Target, 30S ribosomal protein S6 from Deinococcus: MNQYDLNLILNPNLSAEQLQTEREYIETAVKNAGAEITNLDDVGNRRLAYAVGKDREGYYLMYTIRAGGNPERDIATSLRLRDNVRRILVVRDRPEQRTKKA

Starting binder, a 79-residue minibinder: GEIIKVELDEDTVFVKNIPGTDRRSYLFNVSEDDWKEFKKEPEGILELTINGKRYRGFYQVDPDSDDHLVYATLYEELN

Predicted starting complex, target first:
Amino acid sequence: MNQYDLNLILNPNLSAEQLQTEREYIETAVKNAGAEITNLDDVGNRRLAYAVGKDREGYYLMYTIRAGGNPERDIATSLRLRDNVRRILVVRDRPEQRTKKA
Amino acid sequence: GEIIKVELDEDTVFVKNIPGTDRRSYLFNVSEDDWKEFKKEPEGILELTINGKRYRGFYQVDPDSDDHLVYATLYEELN
Repeated sequence: MNQYDLNLILNPNLSAEQLQTEREYIETAVKNAGAEITNLDDVGNRRLAYAVGKDREGYYLMYTIRAGGNPERDIATSLRLRDNVRRILVVRDRPEQRTKKA
Repeated sequence: GEIIKVELDEDTVFVKNIPGTDRRSYLFNVSEDDWKEFKKEPEGILELTINGKRYRGFYQVDPDSDDHLVYATLYEELN
């Protein structure tokens, strides 16, 4: 059983209704990949260090998910179908002691 | 291998507290030139400079994407 961070940047100009639609799609994509959402940090709009097309901001959603398998590719593949999901990063959570400097 | 070095403005970095610890993770995007380096090794060590403060951390990226997103957990402040 592994824990993952699912980090998403969405279109910054979504209405509340559009945002809810994307969140429901994300939840379904996670479930279909055999995973479970255990936490959501709905960050909201933040500046980007480098522009994405014409956008200098993005809407951040950061999920913690749990899975017995390796859901990364399935989640990313499903979410790339959504035009409003601009950026996707799924990383496996690691104990901090194993990630100390080389 | 060289340690990848990135400099960012404070307001372009999202900070996430890691539950059950006093450690923090950072999410940010990078330039296309820096991205080429991250894709070569999808996990590794970076130096991140924020507001003149230098940090060392462990990063992860998705090498199969063009999202230019980096997730980093910082474990040492350098000077």

The site centers on the target's β-sheet, where nonpolar I9, V43, M62, L89 and V91 lie among charged residues such as D5, R47 and R87. The target's L48–Y50 loop, helical R80 and C-terminal tail flank this surface, and the binder meets it with its own strands and loops. All structures and binding outcomes here are computational predictions, and none has been measured. Each round mutates the template, the best design up to that point.

## Round 1: L69→A

Binder mutation L69→A, in strand 6, reduces predicted binding. The leucine rests against target I9, R87 and L89, whereas the alanine variant cannot be placed reliably on the target. A methyl group is probably too small to cover this largely nonpolar patch. The starting design remains the template.

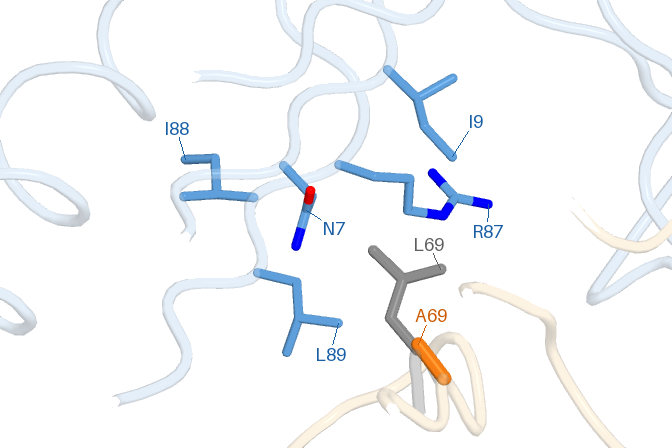
L69→A near target I9, R87 and L89, with the old side chain in gray, the new one in orange and target residues in blue. Dashes in these pictures mark polar contacts in a single prediction; some don't hold up in repeat predictions, and the text doesn't count them.

## Round 2: T73→R

With T73→R, also in strand 6, the binder outperforms the template in silico. Threonine has no consistent target contact, but the longer, positively charged arginine forms a salt bridge with target D93, a plausible source of the gain. Elsewhere, binder S65 gains a hydrogen bond to target R80, while binder Q60 loses one to the target R92 backbone and binder Y71 leaves target N7. The mutation is carried forward.

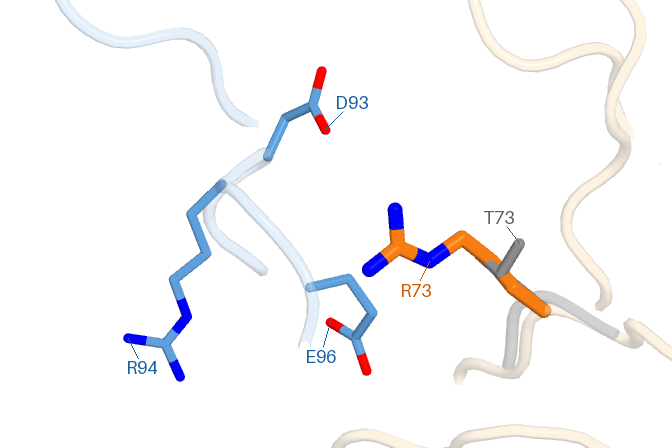
Binder T73→R with target D93, R94 and E96.

## Round 3: L69→R

Predicted binding is greatly reduced by L69→R in the binder. As with alanine, the model finds no dependable binding arrangement to replace leucine's contacts with target I9, R87 and L89. Arginine would bring a positive charge onto nonpolar residues and close to target R87. Together, the two substitutions suggest that this position needs both bulk and hydrophobic character. L69 stays.

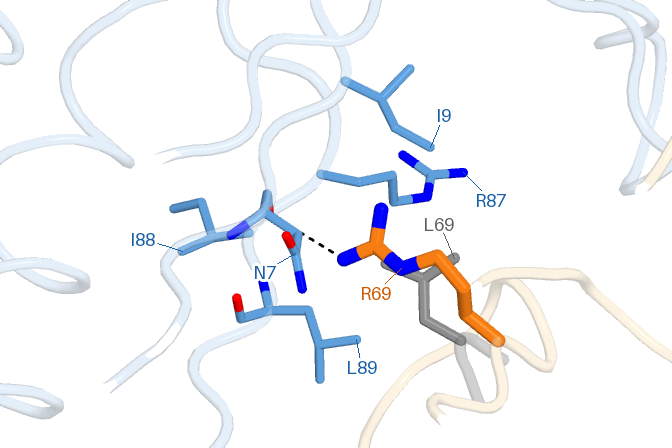
Binder L69→R with target I9, R87 and L89.

## Round 4: Y71→R

The strand 6 mutation Y71→R greatly improves predicted binding. Tyrosine hydrogen-bonds to target D5 and lies against D5 and V91. Arginine keeps the V91 contact and forms salt bridges with both target D5 and D93, so it appears well matched to a spot where two acids border a nonpolar residue. Binder K16 and Q60 also gain hydrogen bonds to the target backbone, at Y63 and R92 respectively. This variant becomes the template.

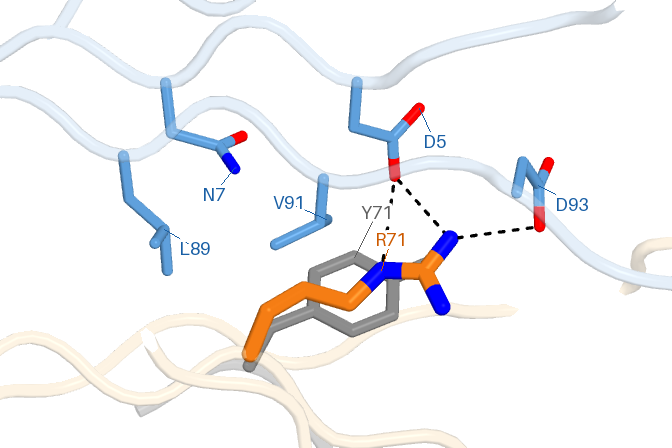
Binder Y71→R with target D5, V91 and D93.

## Round 5: E43→Q

A binder carrying E43→Q, in strand 4, underperforms in silico by a wide margin. The salt bridge to target R94 becomes a neutral hydrogen bond. Farther away, binder K16 loses its bonds to target D5 and Y63, and binder R71 loses target D93, although binder D67 and R73 gain salt bridges to target R87 and D5. The decline may reflect this broader rearrangement rather than the lost charge alone. The template keeps E43.

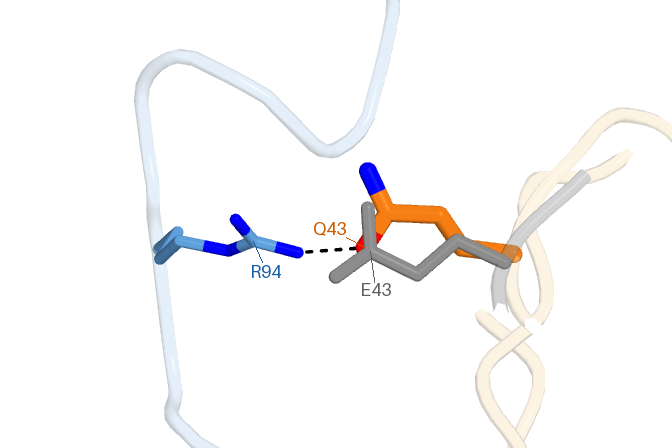
Binder E43→Q with target R94.

## Round 6: R23→Q

Predicted binding is improved by R23→Q in a binder loop. Arginine has no persistent partner, and glutamine only grazes target T99, so direct contacts explain little. Removing a positive charge near the target's lysine-bearing tail may help. The backbone of binder P19 also gains a hydrogen bond to target Q3, and binder R71 settles against target D5, while binder K16 loses its bond to target Y63. Q23 joins the template.

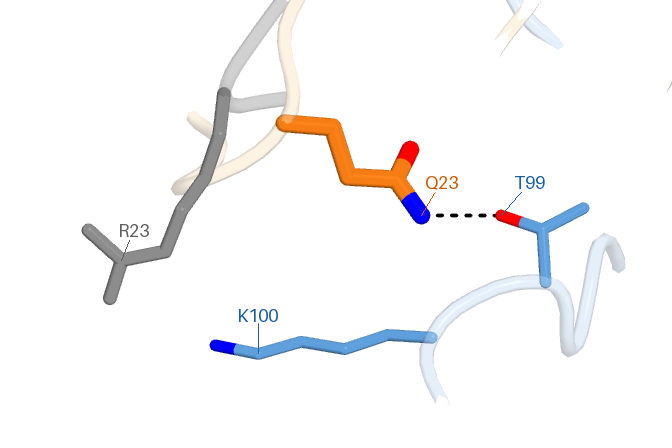
Binder R23→Q with target T99 and K100.

## Round 7: S31→T and D62→N

Together, the binder loop mutations S31→T and D62→N leave predicted binding essentially unchanged. Threonine lies against target Y50 as serine does, and residue 62 has only marginal contact with target L89 in either form. Both substitutions are conservative and preserve the local contacts, which is consistent with the result. Neither is retained.

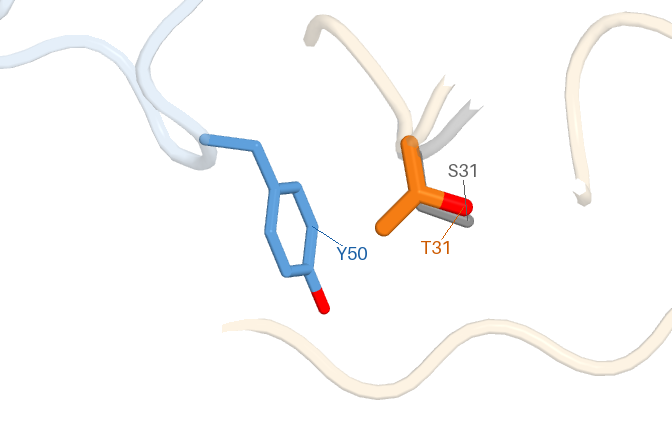
Binder S31→T with target Y50.

## Round 8: F14→I and N29→L

The binder combining F14→I in strand 2 with N29→L in strand 3 outperforms the template in silico. Phenylalanine contacts target V43 and M62, and isoleucine adds R46 and Y60 to these. At binder position 29, asparagine's hydrogen bonds to the backbone of target A49 and Y50 give way to leucine packing against target I9, L48 and R87. Binder L69, meanwhile, loses contact with target I9 and I88, and binder Q23 reaches target E96.

Broader nonpolar coverage of the sheet is a likely explanation, but the gain cannot be assigned to either mutation alone. Both are carried forward.

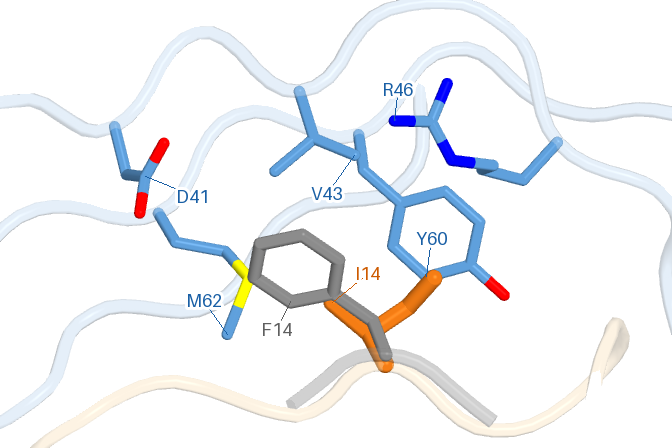
Binder F14→I with target V43, R46, Y60 and M62.

## Round 9: V30→Y

The binder loop mutation V30→Y sharply reduces predicted binding. Valine and tyrosine each merely brush target Y50, and the only loss elsewhere is the contact between binder Q23 and target E96. These changes do not account for so large an effect, although the bulky ring could disturb the loop next to binder L29. V30 is kept.

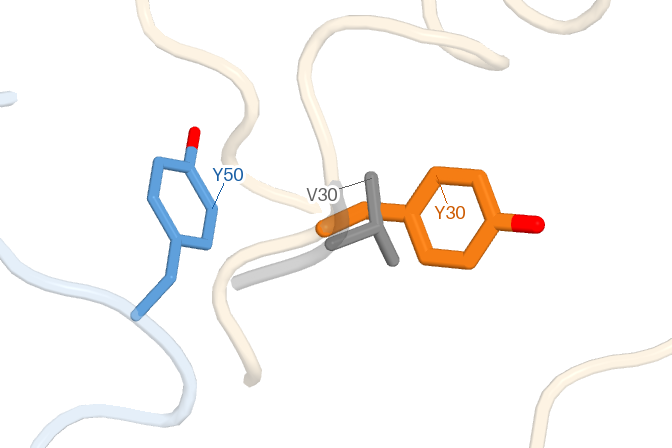
Binder V30→Y with target Y50.

## Round 10: I14→L and R73→E

Predicted binding holds level when I14→L and R73→E are made together in the binder. Leucine retains target V43, Y60 and M62 but misses R46. In the current template, binder R73 hydrogen-bonds to the backbone of target R94. Glutamate instead forms a salt bridge with target R98, at the cost of sitting near the like charge of target D93.

Gains and losses may cancel, and the separate effects are unknown. The result does suggest that a positive charge at binder position 73 is not indispensable in this setting. The template stands.

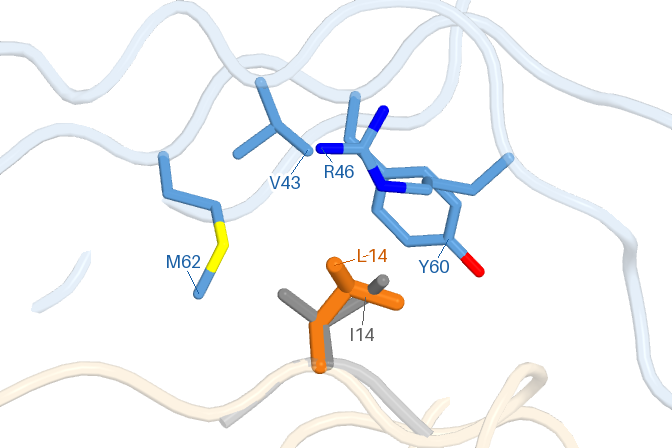
Binder I14→L with target V43, R46, Y60 and M62.

## Round 11: L29→A and D67→E

Pairing L29→A with the binder loop mutation D67→E gives a design that substantially underperforms in silico. Alanine gives up leucine's packing against target I9, L48 and R87, leaving only faint contact with A49 and Y50. Glutamate preserves the salt bridge to target R80, but the hydrogen bonds that binder D67 makes with target R87 and the I88 backbone disappear.

Lost nonpolar coverage, an overlong acidic side chain or both could be responsible. New hydrogen bonds from binder K16 to target Y63 and T64 evidently do not compensate, and both mutations are discarded.

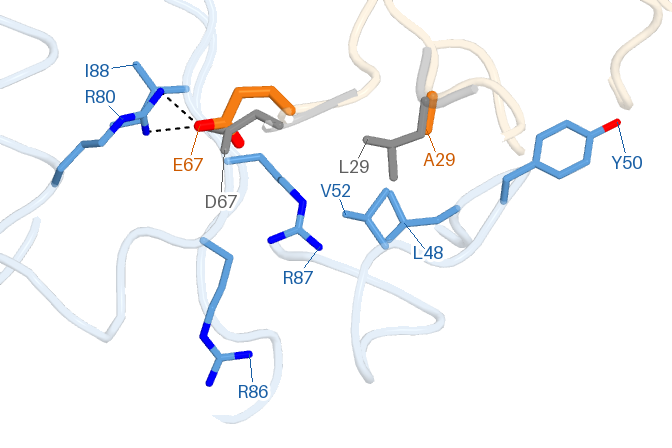
Binder D67→E and L29→A with target L48, Y50, R80, R87 and I88.

## Round 12: D64→E

Lengthening a binder loop residue with D64→E makes no appreciable difference to predicted binding. Aspartate scarcely reaches the target's helical R73, whereas glutamate lies against it and forms a salt bridge. An ion pair at the rim of an interface competes with water, which may explain why it adds so little. The template is unaltered.

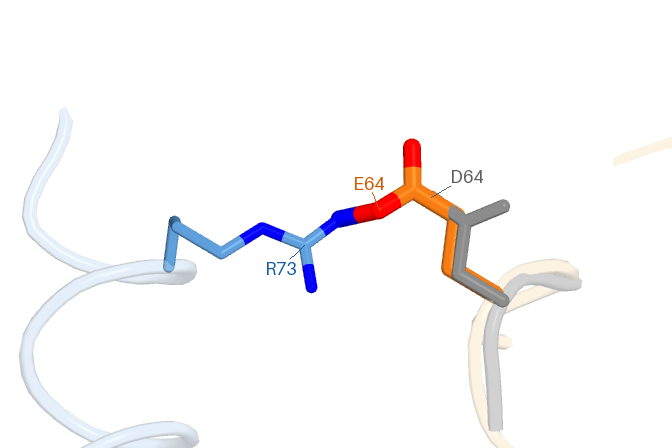
Binder D64→E with the target's R73.

## Round 13: D9→Q

The binder loop variant D9→Q performs on a par with the template in silico. A hydrogen bond replaces the salt bridge to target R47, and binder Y75 gains contact with target R98. A neutral polar partner seems sufficient here, perhaps because binder D11 offers R47 another acid nearby. D9 remains in place.

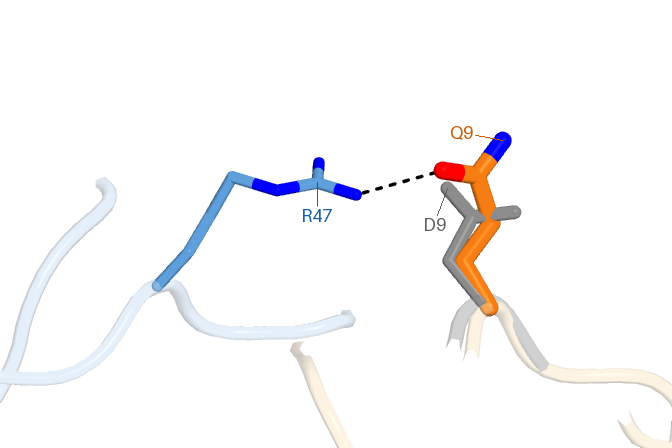
Binder D9→Q with target R47.

## Round 14: E43→I

With E43→I in the binder, predicted binding is about the same. Isoleucine cannot form the salt bridge and makes only slight contact with target R94. That ion pair therefore appears dispensable, and its loss alone cannot explain the large decline with glutamine in round 5. The difference may lie in the rearranged contacts that accompany glutamine, or in isoleucine's preference for β-strands. The mutation is not adopted.

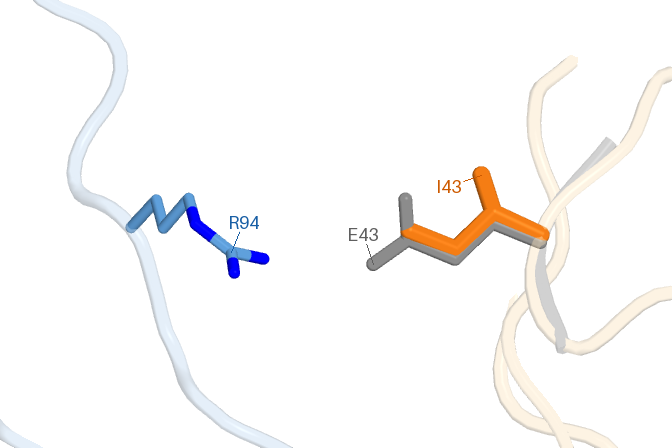
Binder E43→I with target R94.

## Round 15: L8→V

Shortening binder strand 1 residue L8 by the mutation L8→V leaves predicted binding unchanged. Leucine only skims target A49 and Y50, and valine has no lasting target contact, so the position probably contributes little to the interface. Small gains elsewhere, binder F58 against target Q97 and binder R71 against target D5, bring no net benefit. The template retains L8.

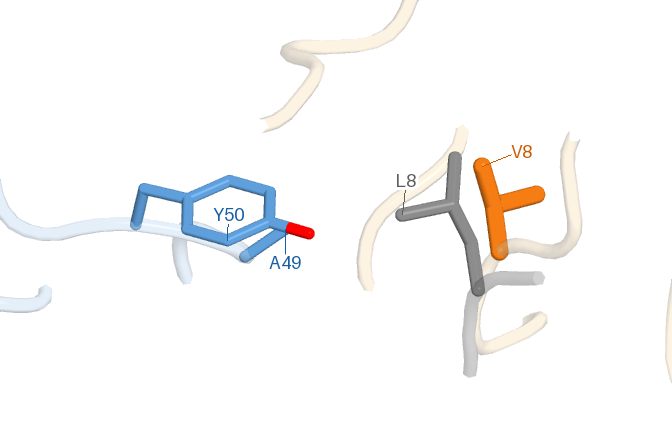
Binder L8→V with target A49 and Y50.

## Round 16: Q23→N

The binder mutation Q23→N has no clear effect on predicted binding. In the template, glutamine now touches and hydrogen-bonds to target E96, and the shorter asparagine loses both interactions. This suggests that the gain in round 6 owes more to removing arginine than to any bond glutamine makes. Q23 is kept.

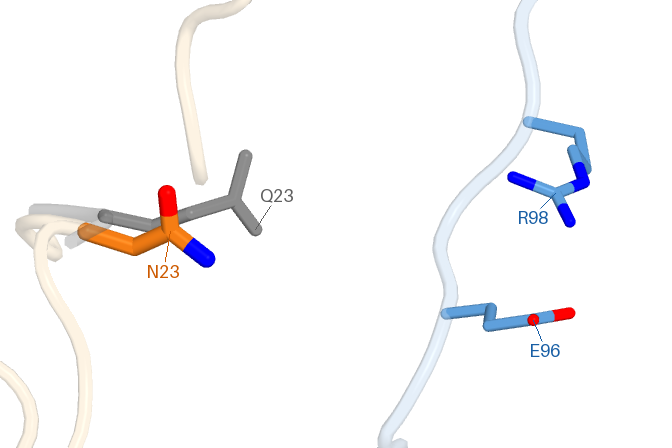
Binder Q23→N with target E96 and R98.

## Final design

The best design is the template established in round 8, carrying F14→I, R23→Q, N29→L, Y71→R and T73→R. Its predicted binding is greatly improved over the starting binder, and its interface is modelled with confidence.

Final binder: GEIIKVELDEDTVIVKNIPGTDQRSYLFLVSEDDWKEFKKEPEGILELTINGKRYRGFYQVDPDSDDHLVRARLYEELN

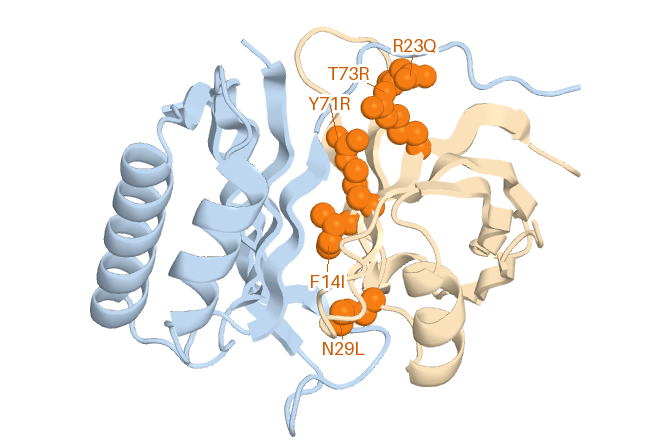
The final complex, with the target in pale blue, the binder in pale orange and side chains that differ from the start as orange spheres.

## Preferences of the target

The predictions favor aliphatic side chains over the nonpolar parts of the target's sheet. Binder L69 covers target R87 and L89, and neither alanine nor arginine substitutes for it. Binder L29 meets target I9, L48 and R87, while binder I14 meets target V43, R46, Y60 and M62, although the evidence for these two comes from paired mutations.

Among charged residues, the strongest predicted preference is for arginine at binder position 71, which bridges target D5 and D93 alongside V91. Arginine is also favored over threonine at binder position 73, though glutamate is tolerated there together with I14→L. Binder D67 ties into target R80, R87 and I88 and is best left as aspartate, even if its role is never isolated. At binder position 23, a neutral amide is preferred to arginine.

Peripheral salt bridges to target R47, R73 and R94 appear to matter less, since each can be added or removed with little predicted effect. The models disfavor shrinking or charging binder L69, combining L29→A with D67→E, and placing tyrosine at binder position 30 or glutamine at binder position 43.